A phenylalanine on a helix of the target was the landmark of this site, with a pair of methionines on one side of it and a patch of arginines and a histidine on the other. The target was the formylmethanofuran dehydrogenase subunit E domain-containing protein of a Thermoprotei archaeon, possibly just one domain of it, and the binder was a helical miniprotein of 67 residues. All structures and outcomes here were computed, not measured, with each effect judged by comparing predicted interfaces.

Target sequence: MLSPEEAVKFHGHAGPFLAWGYRAGRLATEKLKPNGIKEMSCVAKLPLEIPYTCIVDGVQAGSCCTLGKQNLKVEPGDEVELTFKCNGRILKVAPALDLKRLLLRHGKREAYKFVMKMSENMLFRVVEENGR

Starting binder: HHRRRFRRRLRRIRRAIISRLFDILAQILETADERIRNDPELRKRIIDLLLDLSEAVSDFFEALERQ

Predicted starting complex, target first:
């Protein structure tokens, strides 16, 4: 797992979609507590265009889920929804706020800082499902 | 010199105010009636209203920066 600073270097710049994906990965890791780097998986449903796809870099930096290990997959969707699975537990995570609106009004750097500081209540709608 | 320092100071103050507004909203959502916490449409409306307020704050500080 990367630090926030390392995530920005990996991605190339600071932005709110990177930050949101990063924090979603941290949330899932803390809630599902995988014991190894392949125990948790993520399916990221999102529009296949920038800036939405920047979430994928965030998830990779903030969790053990990566495209290269194939425990992260990206699917097209009209809205952002991340589905994390670990040991029969399922955590669905979606934005609680309009990230594009935040980006357009405040710019990449300021919106990044806001997302990194916001509480989870501001960032995420979370549904936890057990089994299936 | 003075204009650059002034503008940097205003941007810091703006950022602090907006961050505080987001903290206040998070408290409201955490302590709200369970009906509000669990109603996704109402949560969205409340968050959208705060985004409107943050934009108004930014507009105010942008006007000050042009002074």

The binder's first helix lay across that phenylalanine, F114, and the target's M118 and M122. Its second helix ran past the target's A96 and L97 and presented acidic side chains to R101 and R105. Each trial was made on, and compared with, the working design, meaning the best one up to that point.

With S to L at position 19, in the first helix, the binder was predicted to hold the target more tightly. The serine had only grazed the target's F114 and K117, whereas leucine settled against both. A larger nonpolar side chain plausibly covered the aromatic ring and the hydrocarbon stem of the lysine better. Elsewhere, the binder's A26 and I47 reached M122 as F22 left it, and its S58 gained a hydrogen bond to H106. The replacement entered the working design.

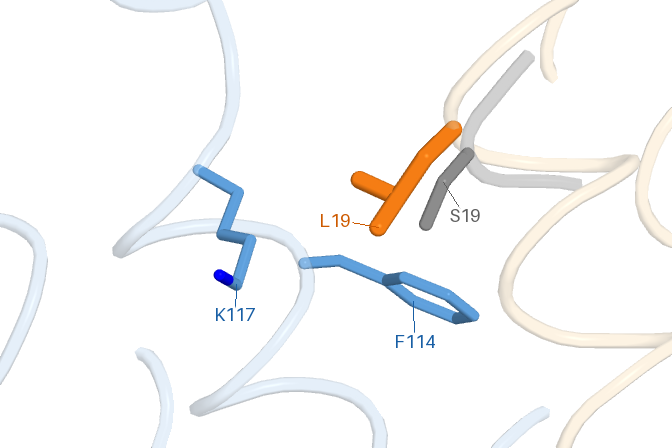
S to L at binder position 19 beside F114 and K117, with the old side chain gray, the new one orange and target residues blue. Only one of the repeated predictions is pictured each time, with dashes for its possible hydrogen bonds; only those that persist from model to model count as bonds in the text.

E to D at position 55, in the second helix, was expected to lower affinity. Glutamate had formed a salt bridge with the target's R101 and rested against R105. Aspartate bridged to both arginines, but the binder's A26 lost its contacts with N121 and M122, and S58 its bond to H106. The shorter acid may have reached its partners only by shifting the binder, and glutamate stayed.

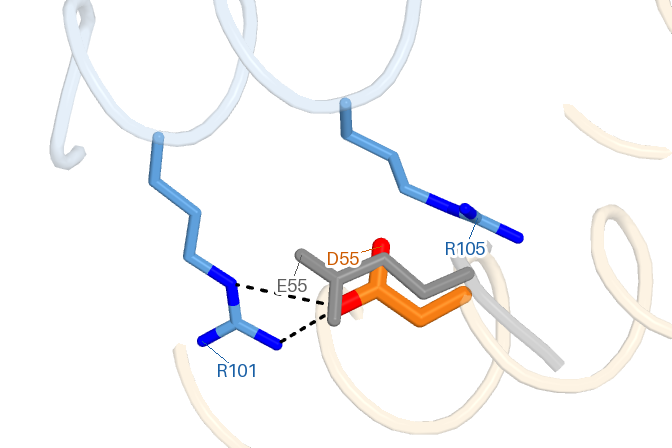
E to D at binder position 55, with the target's R101 and R105.

For the variant with F to L at position 22, predicted binding deteriorated. Leucine touched the same target residues as phenylalanine, F114 and M118, while the binder's R15 slipped off F114. A broad aromatic ring probably filled this nonpolar space more completely, so it was retained.

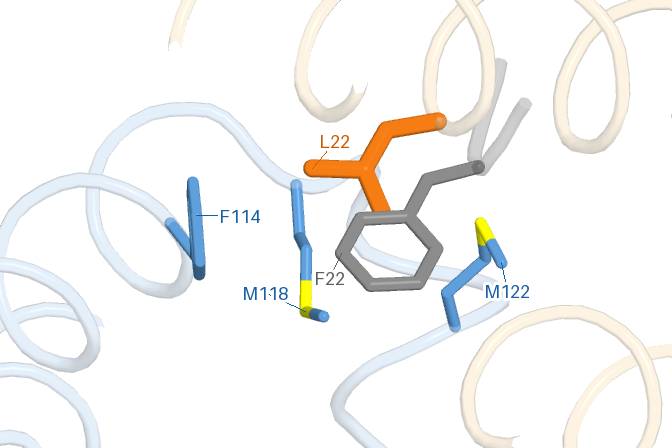
F to L at binder position 22, with the target's F114, M118 and M122.

R to Y at position 14, in the first helix, underperformed the working design in the prediction. Arginine had hardly reached the target's E110. Tyrosine lay against H106, E110 and F114 and hydrogen-bonded to H106, but the binder's S58 lost its own bond to that histidine and I47 left M122. The new contacts apparently came at the expense of existing ones, and the replacement was dropped.

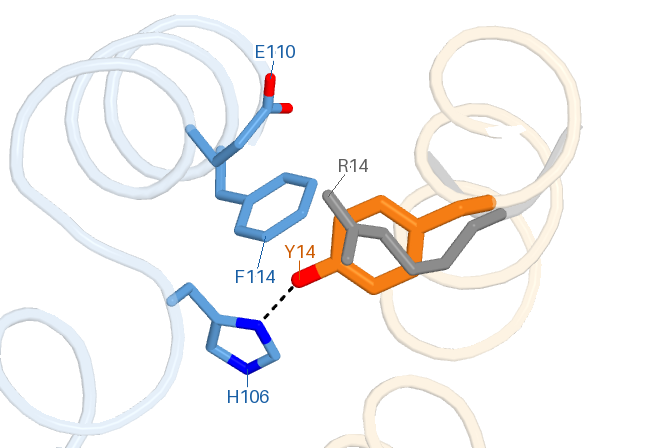
R to Y at binder position 14, with the target's H106, E110 and F114.

When the binder took on L to A at position 50, its modelled engagement with the target was greatly enhanced. This second-helix leucine had pressed against the target's M122, which alanine only brushed. The contacts alone did not explain the gain, although relief of crowding near the methionine was one possibility. Alanine was carried forward.

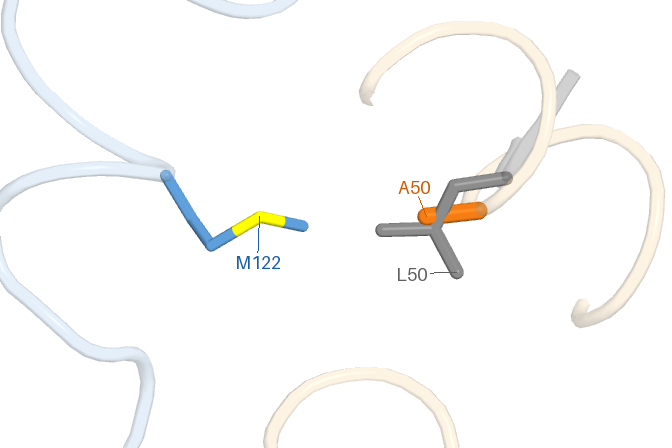
L to A at binder position 50, with the target's M122.

With A to G at position 26 and S to N at position 58, the binder was predicted to bind about as well as the working design. Glycine gave up alanine's backbone hydrogen bond to the target's N121 and only skimmed S119 and M122. Asparagine leaned on H106 and bonded to the backbone of R105, in place of serine's bond to H106. The binder's F22 and L29 picked up M122, and E55 gained a salt bridge to R105, while R43 lost its bond to N121 and E62 its bridge to R105. Gains and losses may have cancelled, and neither replacement was kept.

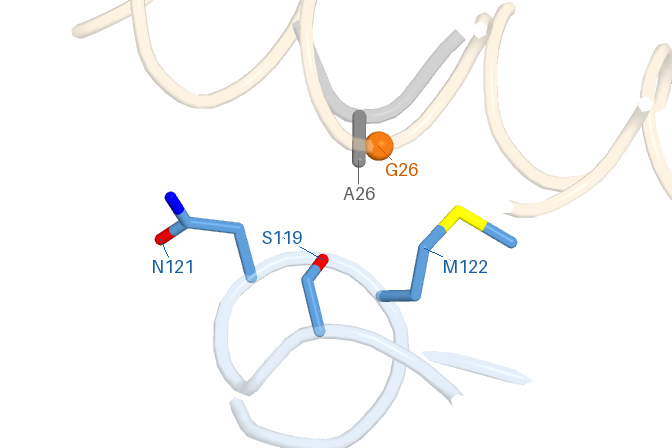
A to G at binder position 26, with the target's S119, N121 and M122.

S to Y at position 54, in the second helix, was expected to lower affinity sharply. Serine had hydrogen-bonded to the target's H106. Tyrosine instead bonded to the backbone of L102 and touched L102, R105, H106 and F114. Despite that wider contact, the ring was probably too bulky for a spot that suited a small polar group, and serine remained.

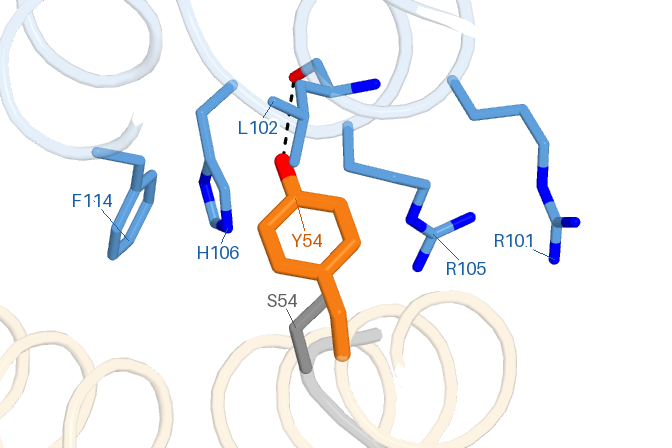
S to Y at binder position 54, with the target's R101, L102, R105, H106 and F114.

For the variant with I to A at position 18 and E to D at position 55, computed binding deteriorated badly. Alanine still met the target's F114, though with less surface to offer than isoleucine. Aspartate again bridged to R101 and R105, and the binder's S54 and S58 both let go of H106. Aspartate alone had cost less, which suggested that trimming position 18 added to the damage, but that trial had used an earlier working design. Both replacements were discarded.

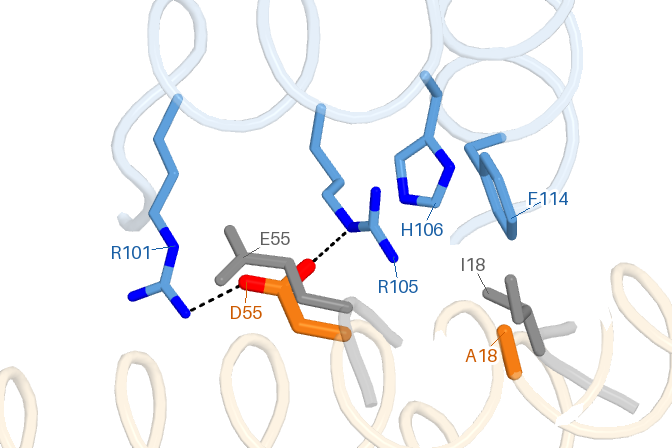
I to A at binder position 18 and E to D at position 55, with the target's R101, R105, H106 and F114.

The pairing of E to K at position 30 and E to A at position 34, both in the first helix, outperformed the working design in the prediction. E30 had touched and hydrogen-bonded to the target's N121, which lysine scarcely reached. Position 34 had no lasting target contact before or after. The contacts offered no explanation, and neither replacement could be credited alone. Both joined the working design.

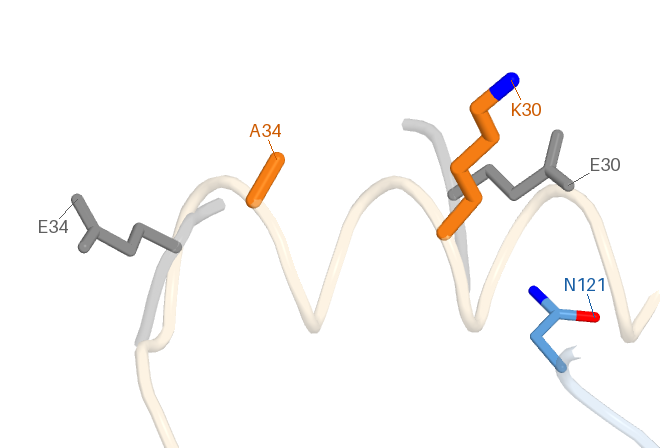
E to K at binder position 30 and E to A at position 34, with the target's N121.

When the binder took on R to D at position 15, its predicted engagement was essentially preserved. This first-helix arginine had formed a salt bridge with the target's E110 and touched K113 and F114, which put it near the like charge of K113. Aspartate kept only the F114 contact. The lost attraction and the relieved repulsion may have offset each other, and the working design was unchanged.

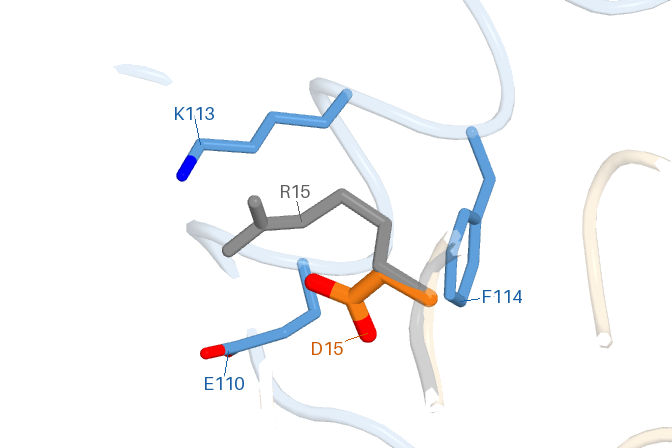
R to D at binder position 15, with the target's E110, K113 and F114.

With R to N at position 15, the binder was again predicted to bind much like the working design. Asparagine exchanged the salt bridge for a hydrogen bond to the target's E110 and stayed against F114. Since positive, negative and neutral residues fared alike, charge seemed to matter little here. Arginine was left in place.

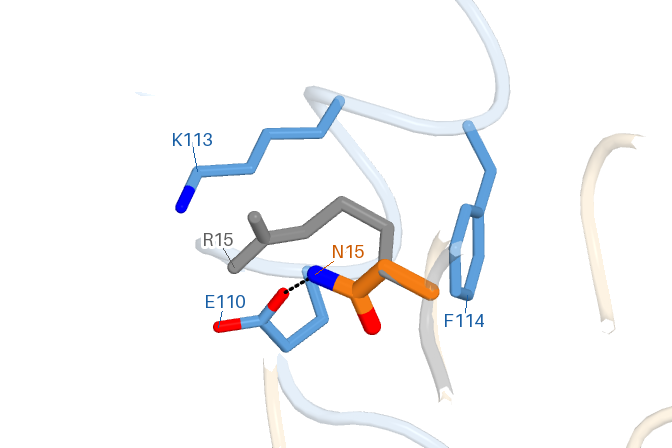
R to N at binder position 15, with the target's E110, K113 and F114.

L to F at position 51, in the second helix, was expected to reduce affinity greatly. Leucine had rested against the target's R101, while phenylalanine spread over L97, D98, R101 and L102. Meanwhile the binder's F22 lost F114, L29 lost N121 and I47 lost A96. The ring may have acted as a wedge that unseated both helices, and it was not adopted.

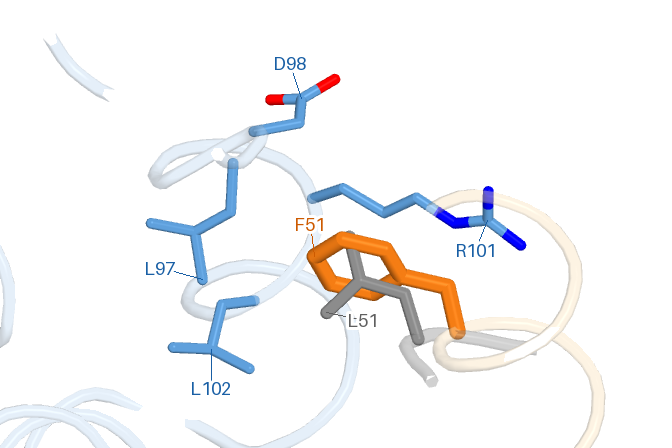
L to F at binder position 51, with the target's L97, D98, R101 and L102.

For the variant with D to N at position 48 and E to D at position 62, modelled binding persisted about unchanged. Position 48 was only marginally in touch with the target's R101 as either residue, and the shorter acid at 62 kept the salt bridge to R105. Little had changed at the interface, and the pair was not carried forward.

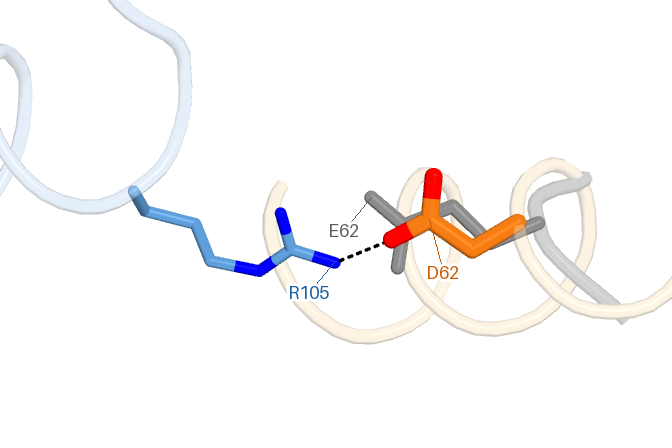
E to D at binder position 62, with the target's R105.

E to P at position 62 fell short of the working design in the prediction. The salt bridge to the target's R105 disappeared, and proline made no stable contact. Proline also lacks the backbone NH that a helix uses for hydrogen bonding, so the cost could have come from a disturbed second helix as well as the missing charge. Glutamate stayed.

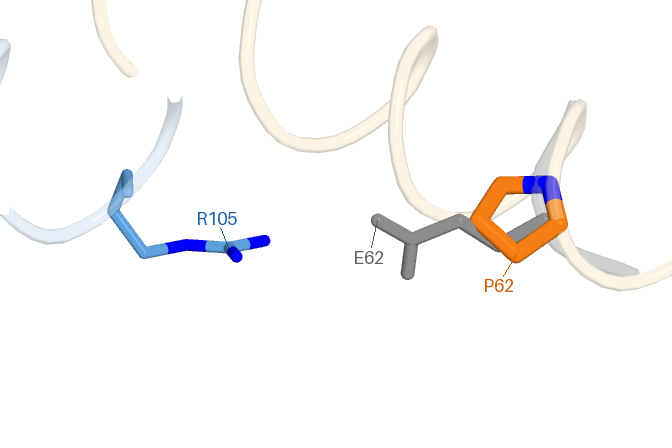
E to P at binder position 62, with the target's R105.

When the binder took on I to W at position 47 and L to N at position 51, its predicted engagement was severely impaired. Isoleucine had sat against the target's A96 and L97, and leucine against R101. The variant could not be placed on the target reliably, so its contacts were unknown. Excess bulk at 47, a polar group at 51, or both could have been responsible, and neither was kept.

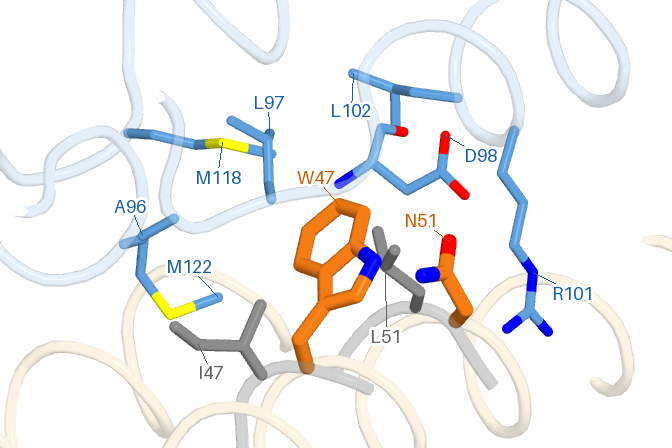
I to W at binder position 47 and L to N at position 51, with the target's A96, L97, D98, R101, L102, M118 and M122.

With E to K at position 55, the binder was predicted to bind far more loosely. Lysine still lay along the target's R105 but could not replace the salt bridge to R101. The binder's D48 took up a bridge to R101, while D59 lost its bridge to R105 and S58 its bond to H106. A positive charge between the target's arginines was the likely problem, and the replacement was rejected.

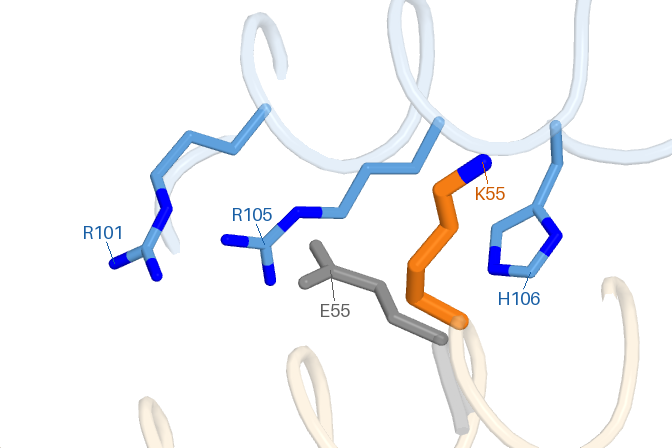
E to K at binder position 55, with the target's R101, R105 and H106.

S to D at position 54 was expected to weaken affinity. Aspartate kept the hydrogen bond to the target's H106 and pressed against it, but the binder's S58 lost H106, F22 lost F114 and L29 lost N121. Together with the tyrosine trial, this suggested that the position had little room for anything larger than serine, which was retained.

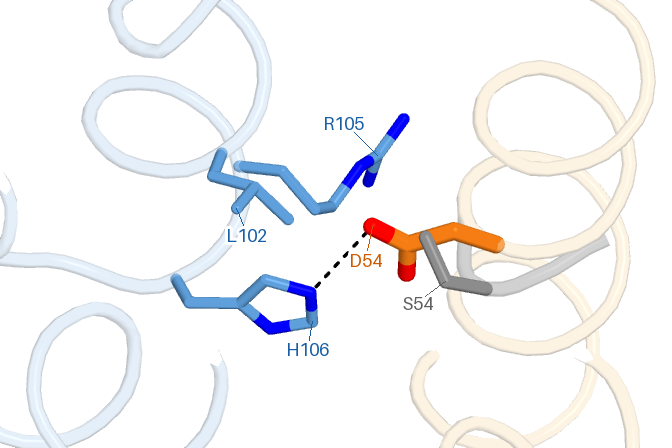
S to D at binder position 54, with the target's L102, R105 and H106.

For the variant with L to E at position 25, in the first helix, predicted binding declined. Glutamate made fuller contact with the target's M122 than the glancing leucine had, while the binder's R15 came off F114. A carboxylate beside methionine has no charged partner to repay the loss of its water, which may explain the result. Leucine stayed.

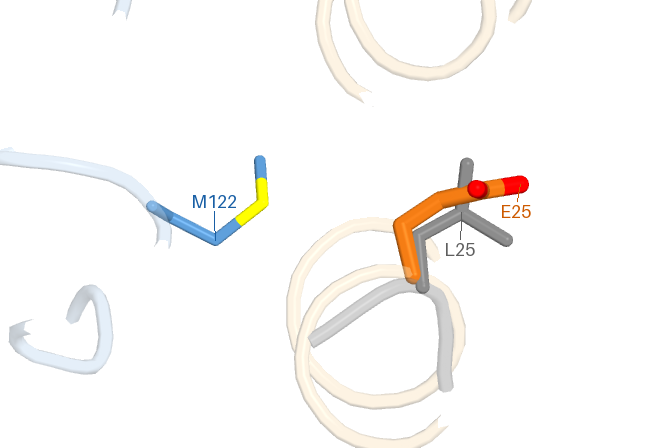
L to E at binder position 25, with the target's M122.

E to R at position 55 ranked far below the working design in the prediction. Arginine still touched the target's R105, but the salt bridge to R101 gave way to a positive charge close to both R101 and R105. The binder's E62 lost R105, and A26 and L29 lost N121. As with lysine, repulsion was the likely cause, and glutamate was kept.

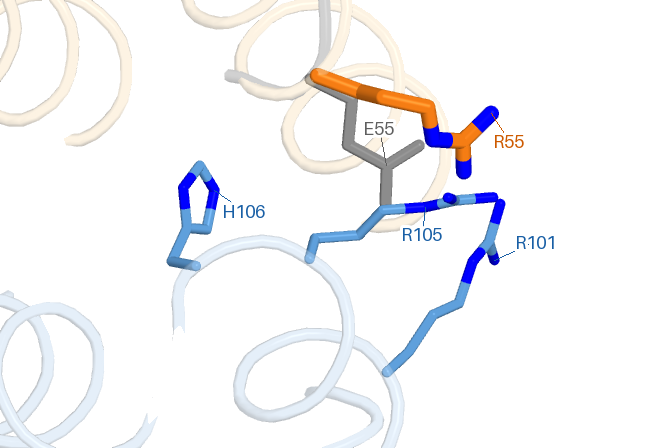
E to R at binder position 55, with the target's R101, R105 and H106.

The best design overall therefore carried S to L at position 19, E to K at position 30, E to A at position 34 and L to A at position 50. It was predicted to bind far better than the starting binder, with a confidently modelled interface.

Final binder: HHRRRFRRRLRRIRRAIILRLFDILAQILKTADARIRNDPELRKRIIDLALDLSEAVSDFFEALERQ

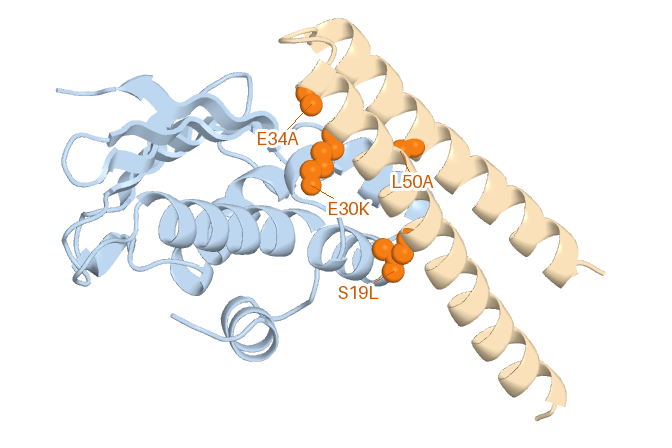
The whole final complex, with the target pale blue, the binder pale orange and side chains that differ from the start as orange spheres.

The predictions favored nonpolar cover for the target's F114 and its neighbours, with leucine at binder position 19, phenylalanine at 22 and probably isoleucine at 18. Near the target's M122, they preferred alanine to leucine at 50 and leucine to an acid at 25. The binder's I47 and L51 supplied medium-sized nonpolar side chains against A96, L97 and the stem of R101.

Opposite the target's R101 and R105, the predictions favored an acidic helix face, above all glutamate at 55, accompanied by D52, D59 and an acid at 62. The target's H106 was best served by a small serine at 54, with S58 alongside. Position 15 tolerated either charge or none, and K30 with A34 was favored only as a tested pair.

The things to avoid, by these predictions, were a positive or shortened side chain at 55, aromatic bulk at 14, 51 or 54, an acid at 54 and proline at 62. Added contacts often came with poorer predicted binding, so a side chain's fit in size and charge was a better guide than how much of the target it touched.